The starting design was a 118-residue nanobody that sat against the helices and loops of a bacterial TipAS antibiotic-recognition domain-containing protein, using its three CDR loops and part of its framework. All structures and binding outcomes here were computed, not measured.

Target: MPMAKRRRQPRRPREKSPTVSYTDPQGNVLELRERLSAATIAKIGEPPASHAASLEDAWARREEALFERLAVSWEISGLPLDDQKMLLGRYRMAAPDERAWVRRTIAEHLERHIPELT

Starting design: QVQLVESGGGMVQPGGSLRLSCAASGFGSRPGFRSWVRRAPGKGPEWVSTIHLRLGGTNYADSVKGRFTISRDNAKNTLYLQMNSLKPEDTALYYCAAGSITGRLKHWGQGTQVTVSS

This is the structural model for those sequences.
């Protein structure tokens, strides 16, 4: 009697943070969390307050918070960065066209994977 | 072509109420944040309130908390500001403005005048 079909393994539960990778025109690879927790989505959906800084500064800090919450690793010229402090520091130092690419990439990622935040 | 058009301004006595509207067009399905900003005579712009159109999260300037309520009707593409317990210092030209989830405020309306005087 043929018994079990063991050829195909069931899908293993993924770790809590599945990711999606994106490659820029220079071949650098940014890895973003596929989803965020409901609590994080609610917090990001809160509008920034403009109490002490200009509106422009408040929105700039929100862009950094989005990057900080989403980014897992960033391979630049073959060298992976996966330390959160280094990732945020690299983003803050990014050239204007790199930052524009990251911003567009995050926008596309949210539309596809976290539409609650669009 | 994106457009924001404010209405509902006018003259009112201290303690009175007004409801401002902002009709939006041309934004498609990516609404993001909407803000009210005001400019009193001889002063620079002052942020009043912001709402996330999809998630409904709100925030307010301290000077208006408890008196003003921001809301939206997504089916009508219309943003509202309910202003209660109006004071002479609320006299200003009120603008609505739009920004994306990852960007800055880019689009502004023409403003609607609110005058609070005894």
């Amino acid at each position: 009697m043929p018994m079990a079909k063991r050829r195909r393994q069931p899908r293993r539960p993924r770790e809590k943070s599945p990711t999606v990778s994106y490659t820029d025109p220079q071949g650098n690879v940014l890895e973003l969390r596929e989803r965020l927790s409901a609590a994080t989505i609610a917090k990001i959906g809160e509008p920034p307050a403009s109490h002490a800084a200009s509106l422009e500064d408040a929105w700039a800090r929100r862009e950094e918070a989005l990057f900080e919450r989403l980014a897992v690793s960033w391979e630049i010229s073959g060298l992976p960065l996966d330390d959160q402090k280094m990732l945020l520091g690299r983003y803050r130092m990014a050239a204007p066209d790199e930052r524009a690419w990251v911003r567009r990439t995050i926008a596309e990622h949210l539309e596809r994977h976290i539409p609650e935040l669009t | 072509q994106v457009q924001l058009v404010e209405s509902g301004g006018g003259m009112v006595q201290p303690g009175g109420s007004l409801r401002l509207s902002c009709a939006a067009s041309g934004f498609g399905s990516r609404p993001g944040f909407r803000s009210w900003v005001r400019r009193a005579p001889g002063k620079g712009p002052e942020w009043v309130s912001t709402i996330h159109l999809r998630l409904g999260g709100t925030n307010y300037a301290d000077s208006v908390k408890g008196r003003f309520t921001i809301s939206r009707d997504n089916a009508k593409n219309t943003l509202y500001l309910q202003m209660n317990s109006l004071k002479p210092e609320d006299t200003a030209l009120y603008y609505c403005a739009a920004g994306s989830i990852t960007g800055r405020l880019k689009h502004w309306g023409q403003g609607t005048q609110v005058t609070v005087s005894s």

Residues are numbered sequentially along each chain. The binder's Phe33 lay among target Gly45, Pro47, Trp59 and Arg62, its Trp47 covered target Ala49, Ser50 and Leu55, and its Asn59 hydrogen-bonded to the backbone of target Pro47. Swaps always refer to the binder.

The first mutant was p.Leu55Tyr + p.Thr102Glu. The leucine had rested on target Glu116, and the threonine had grazed target Glu63, Leu66, Arg103 and Ile106. The binder ended up with far worse predicted binding and no reliable pose. Repulsion from target Glu63 may have contributed, but the swaps were not separated.

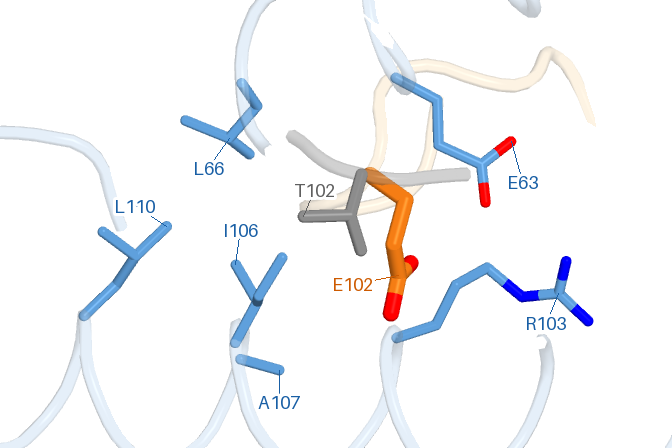
The p.Thr102Glu swap, old side chain gray and new orange, with target residues including Glu63 and Arg103 in blue. The close-ups each come from a single predicted structure, whose polar contacts are dashed; the description keeps to bonds found in a majority of the models.

In p.Phe33Arg + p.Gly57Glu, charges replaced the ring between target Pro47 and Trp59 and a glycine skimming that proline. Predicted affinity declined. The pose became uncertain, perhaps because this largely nonpolar patch suited charges poorly.

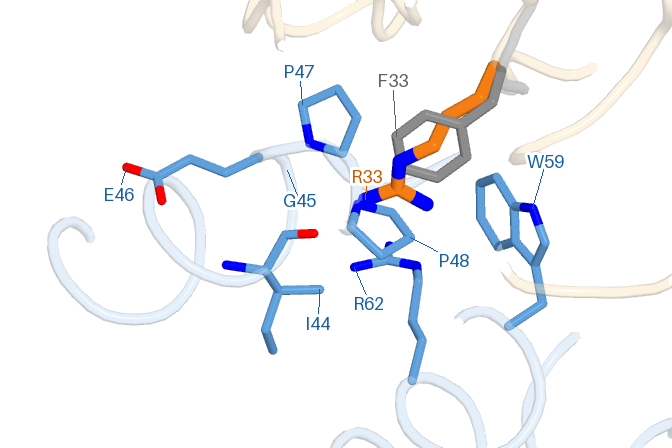
The p.Phe33Arg swap, overlaid on the earlier pose, with target Pro47, Trp59 and Arg62.

Next, p.Gly57Val + p.Thr58Leu changed two residues that scarcely reached target Pro47. Modelled binding seemed weaker than for the best design so far. No dependable pose emerged; the branched side chains may have disturbed CDR2.

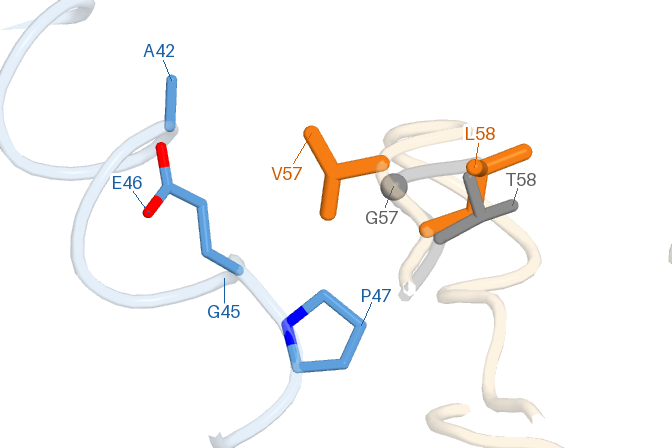
The p.Gly57Val + p.Thr58Leu swaps beside target Glu46 and Pro47.

The p.Phe33Tyr + p.Arg54Lys mutant altered the ring on target Trp59 and an arginine that touched target Glu116 and hydrogen-bonded to the backbone of target Pro115. It had essentially no effect on predicted binding. The tyrosine bonded to the backbone of target Gly45, but the lysine lost the arginine's bond and other packing slipped, so gains and losses plausibly cancelled.

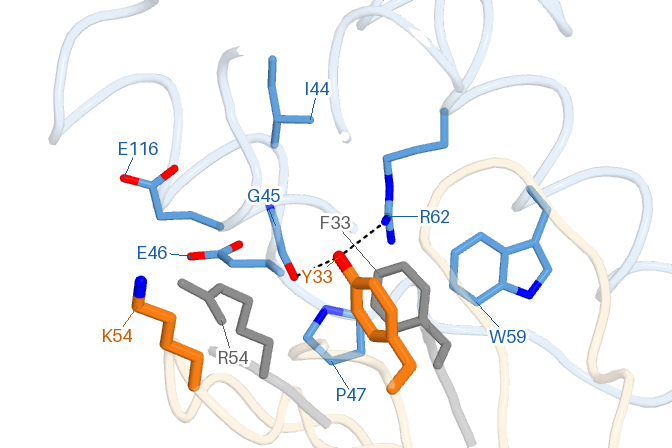
The p.Phe33Tyr + p.Arg54Lys swaps with target Gly45, Trp59 and Glu116.

Alone, p.Arg54Tyr replaced that same arginine beside target Pro115 and Glu116. The prediction was a worse binder. Its placement was unresolved, but a flexible, positive side chain probably suited the acidic neighbor better than a ring did.

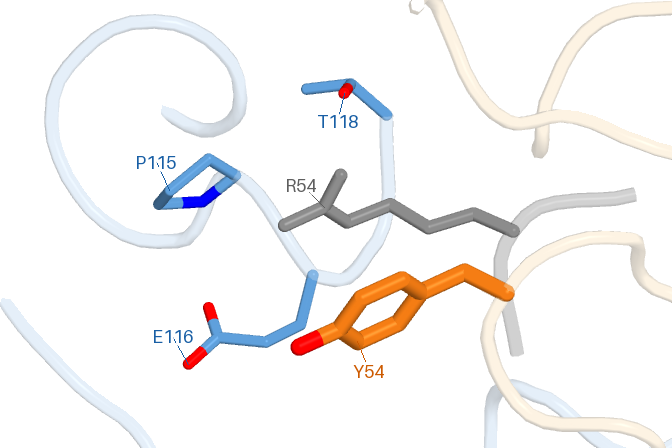
The p.Arg54Tyr swap near target Pro115, Glu116 and Thr118.

In p.Ile101Val + p.Arg104His, the isoleucine had leaned on target Leu110, and the arginine had brushed target Glu56, Trp59 and Glu63. The pair seemed unfavorable to modelled binding and gave no clear pose. Lost hydrophobic reach or lost charge could have been responsible.

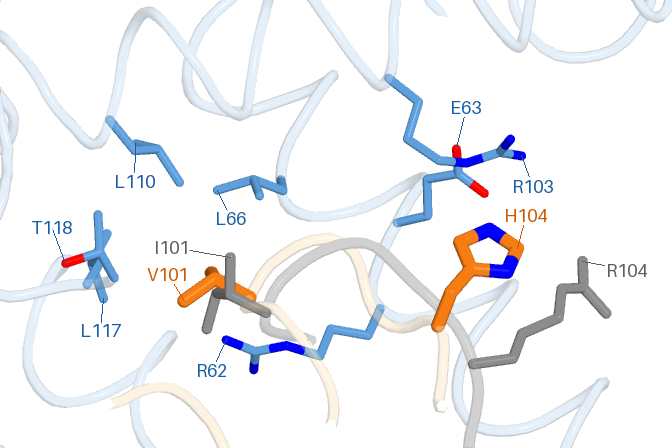
The p.Ile101Val + p.Arg104His swaps with target Glu63 and Leu110.

As for p.Arg30Lys + p.Ile101Gln, the arginine had formed a salt bridge with target Glu111, and the isoleucine had touched target Leu110. The binder was predicted to bind about as well as before. The lysine kept contact without the bridge, while the glutamine hydrogen-bonded to the same glutamate, possibly compensating.

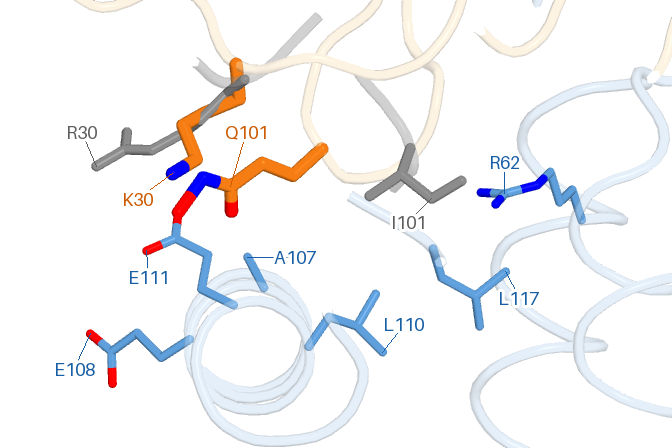
The p.Arg30Lys + p.Ile101Gln swaps with target Ala107, Leu110 and Glu111.

For p.Gly57Pro, which replaced the glycine at the edge of target Pro47, computed affinity held steady. The new ring settled against target Glu46 and Pro47, contact that apparently added little here.

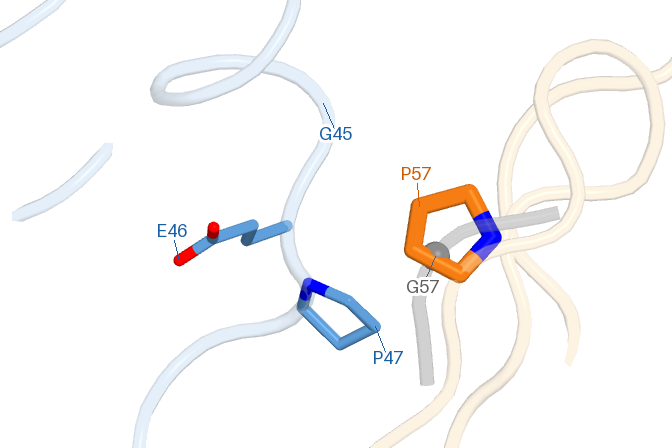
The p.Gly57Pro swap beside target Gly45, Glu46 and Pro47.

The p.Arg54Ser + p.Thr58Ile mutant changed the arginine bonded to target Pro115 and the threonine near target Pro47. Predicted binding strength seemed lower than for the best design so far. The pose was unsettled, and losing the positive charge beside target Glu116 was again a possible cause.

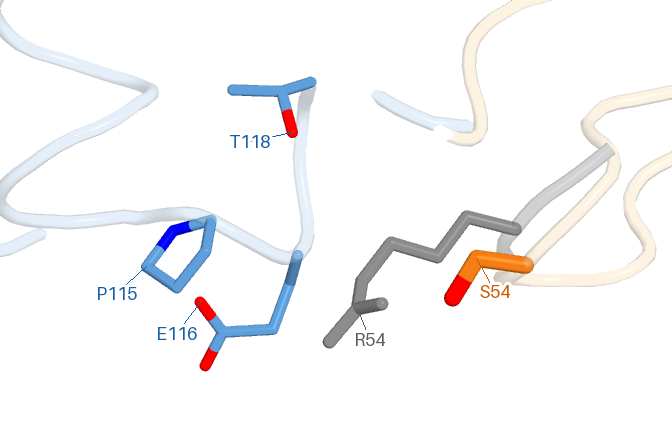
The p.Arg54Ser swap near target Pro115, Glu116 and Thr118.

In CDR3, p.Gly103Thr replaced a glycine that grazed target Trp59. It improved predicted binding and was carried forward. The threonine made no lasting target contact, but binder Ile101, Thr102 and Arg104 gained packing on target Glu63, Ala107 and Ala60, respectively. Some contacts elsewhere went, including the bond to target Pro115. Replacing flexible glycine may have reshaped the loop.

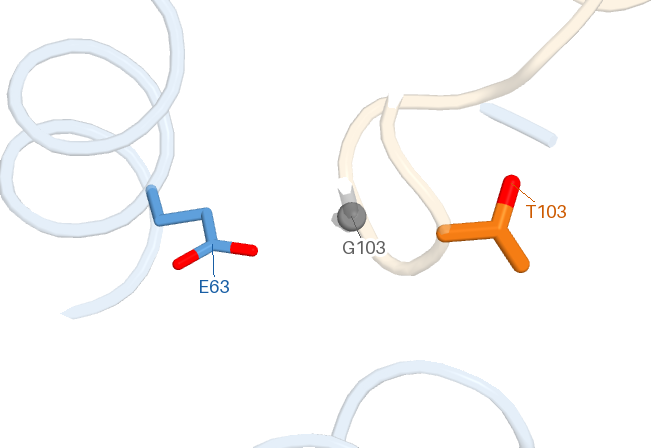
The p.Gly103Thr swap with target Glu63.

In p.Gly32Glu + p.Arg54Lys, the glycine had shared a backbone hydrogen bond with target Thr118, and the arginine had lain against target Glu116. The pair seemed inconsequential for modelled binding and was not kept. The glutamate touched target Thr118 without that bond, while the lysine bonded to the backbones of target Pro115 and Thr118, perhaps an even trade.

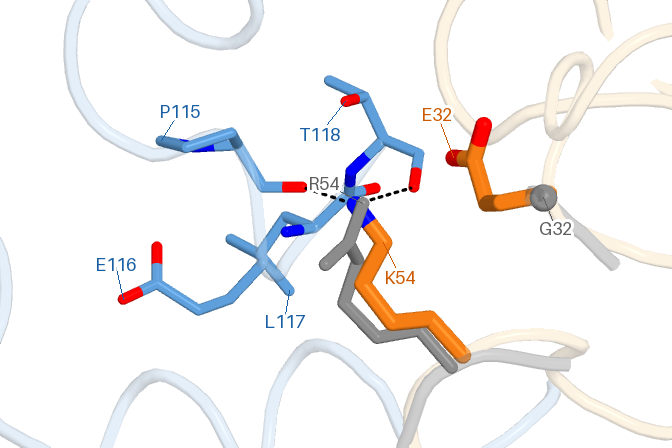
The p.Gly32Glu + p.Arg54Lys swaps with target Pro115, Glu116 and Thr118.

As for p.Arg54Lys + p.Leu105Val, the arginine had touched target Glu116, and the leucine had rested on target Trp59. The binder ended up far worse in predicted binding, with no trustworthy placement. The lysine had been tolerated in other pairs, so the shorter valine was the likelier cause, though it was never tested alone.

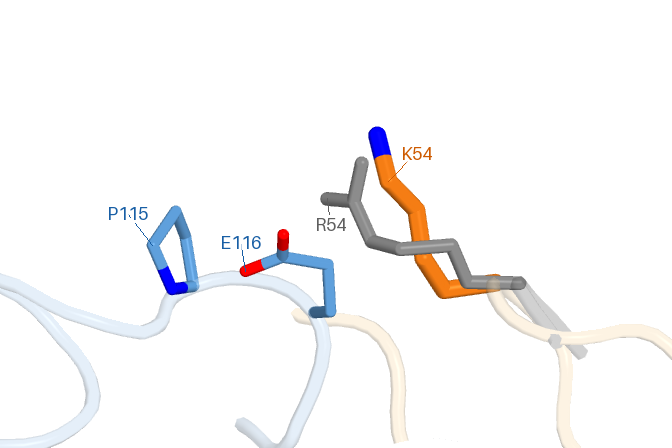
The p.Arg54Lys swap beside target Pro115 and Glu116.

For p.His52Asn, which replaced a histidine in light contact with target Gly45, Pro47 and the last three target residues, computed affinity declined. The asparagine hydrogen-bonded to the backbone of target Gly45, but binder Leu55, Ile101 and Arg104 lost packing on target Gly45, Glu63 and Ala60. Those losses may have outweighed the new bond.

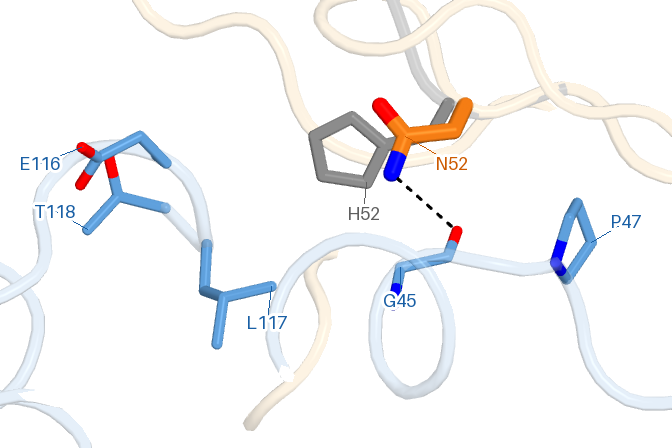
The p.His52Asn swap with target Gly45, Pro47 and Glu116.

The p.Gly32Ser + p.Arg54Lys mutant changed the glycine bonded to target Thr118 and the arginine on target Glu116. Predicted binding strength seemed higher than for the best design so far, and both swaps were carried forward. The serine kept the backbone bond and added another to target Thr118, while the lysine bonded to target Pro115 and Thr118. With the same lysine present, serine outperformed glutamate, probably because a small hydroxyl better suited the target's chain end.

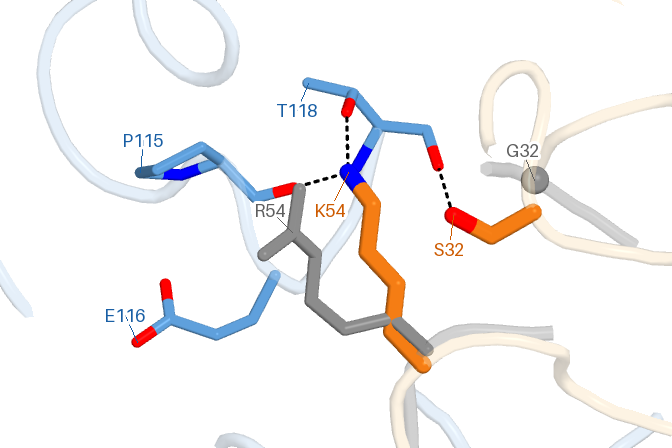
The p.Gly32Ser + p.Arg54Lys swaps with target Pro115, Glu116 and Thr118.

Next, p.Leu105Pro replaced the leucine lying on target Trp59. It greatly weakened predicted binding. The proline still touched that tryptophan, but the binder shifted: its Phe33 left target Trp59, and its Lys54 lost the bond to target Pro115. Proline's constrained backbone may have distorted CDR3, and new contacts elsewhere apparently did not compensate.

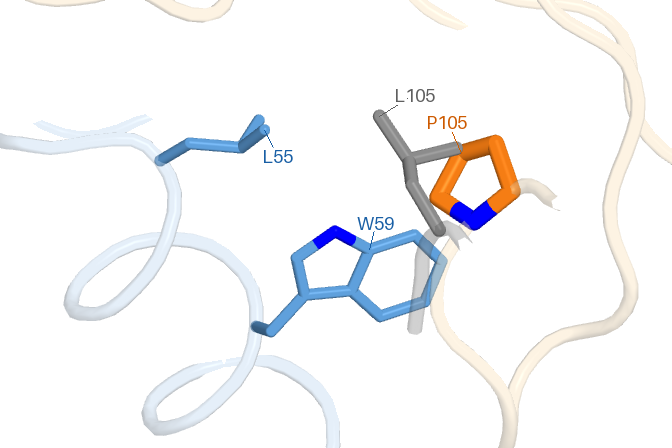
The p.Leu105Pro swap with target Leu55 and Trp59.

In p.Leu55Gln + p.Ile101Leu, the old leucine had touched target Ile41, and the isoleucine had nestled among target Ile44, Arg62, Glu63 and Leu66. The prediction was a far worse binder, with an unresolved pose. Either added polarity beside target Ile41 or altered branching at binder position 101 could have spoiled the fit.

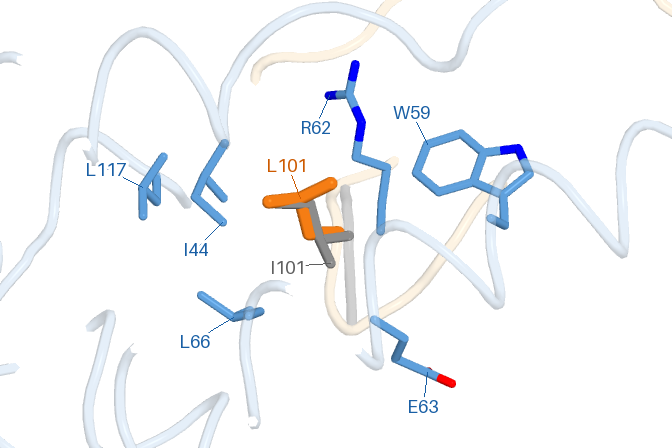
The p.Ile101Leu swap among target Ile44, Arg62, Glu63 and Leu66.

In p.His52Asn + p.Gly57Pro, the histidine had by now been touching target Gly45 and bonding to the backbone of target Glu116, while the glycine had skimmed target Pro47. The pair seemed favorable to modelled binding and was carried forward. The asparagine bonded to the backbone of target Gly45, and the proline lay against target Pro47. Both had made similar contacts alone without helping, so contacts did not explain the gain. The swaps may have cooperated, or benefited from intervening changes.

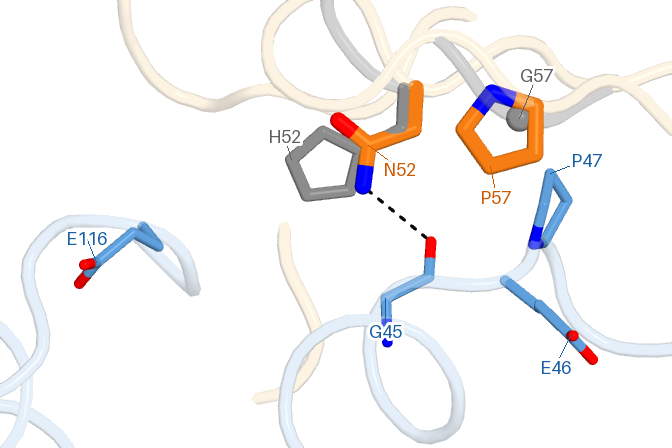
The p.His52Asn + p.Gly57Pro swaps with target Gly45, Glu46 and Pro47.

As for p.Ile101Leu + p.Thr102Arg, the isoleucine had sat among target Ile44, Arg62, Glu63 and Leu66, and the threonine against target Ile106 and Ala107. The binder ended up with worse predicted binding. The leucine reached only target Arg62 and Leu117, and the arginine only target Ala107, suggesting a looser hydrophobic fit.

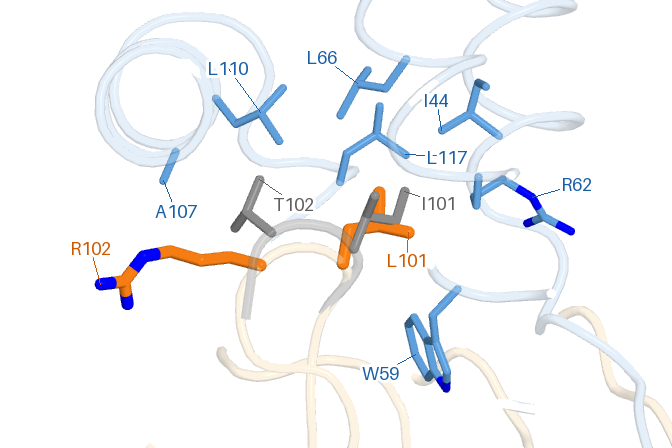
The p.Ile101Leu + p.Thr102Arg swaps with target Arg62, Ala107 and Leu117.

The overall best design carried p.Gly32Ser + p.His52Asn + p.Arg54Lys + p.Gly57Pro + p.Gly103Thr. It was predicted to bind far better than the start, with a confidently modelled interface.

Final design: QVQLVESGGGMVQPGGSLRLSCAASGFGSRPSFRSWVRRAPGKGPEWVSTINLKLGPTNYADSVKGRFTISRDNAKNTLYLQMNSLKPEDTALYYCAAGSITTRLKHWGQGTQVTVSS

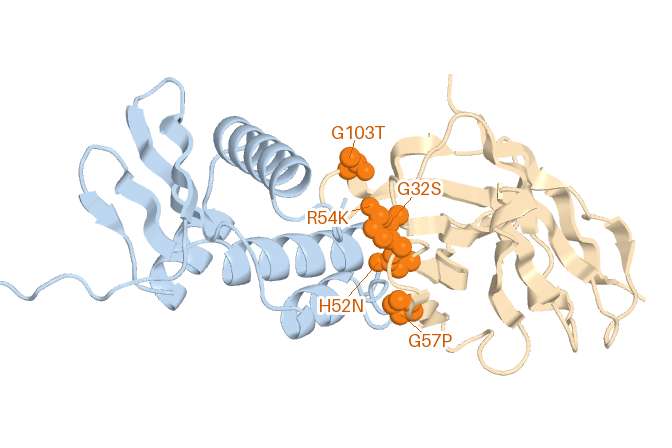
The final complex, target pale blue and binder pale orange, with side chains that differ from the start as orange spheres.

The predictions favored a nonpolar center: an aromatic ring at binder position 33 between target Pro47 and Trp59, binder Leu105 on that tryptophan, and binder Trp47 over target Leu55. Binder Ile101 and Thr102 fitted the target's helices, apparently helped by threonine at binder position 103. The target loop around Pro47 suited binder Asn52 and Pro57 together, with binder Asn59 bonding to its backbone.

Around that center, the predictions favored a small hydroxyl at binder position 32 for target Thr118, and positive charges facing acidic residues: binder Arg30 at target Glu111, binder Lys54 at target Glu116, and binder Arg104 at target Glu56 and Glu63. They argued against tyrosine at binder position 54 and proline at 105. Less certainly, because the swaps came in pairs, they disfavored charges at binder positions 33, 57 and 102, serine at 54, replacing the leucine at 55, larger hydrophobic residues at 58, leucine at 101, and valine at 57, 101 or 105.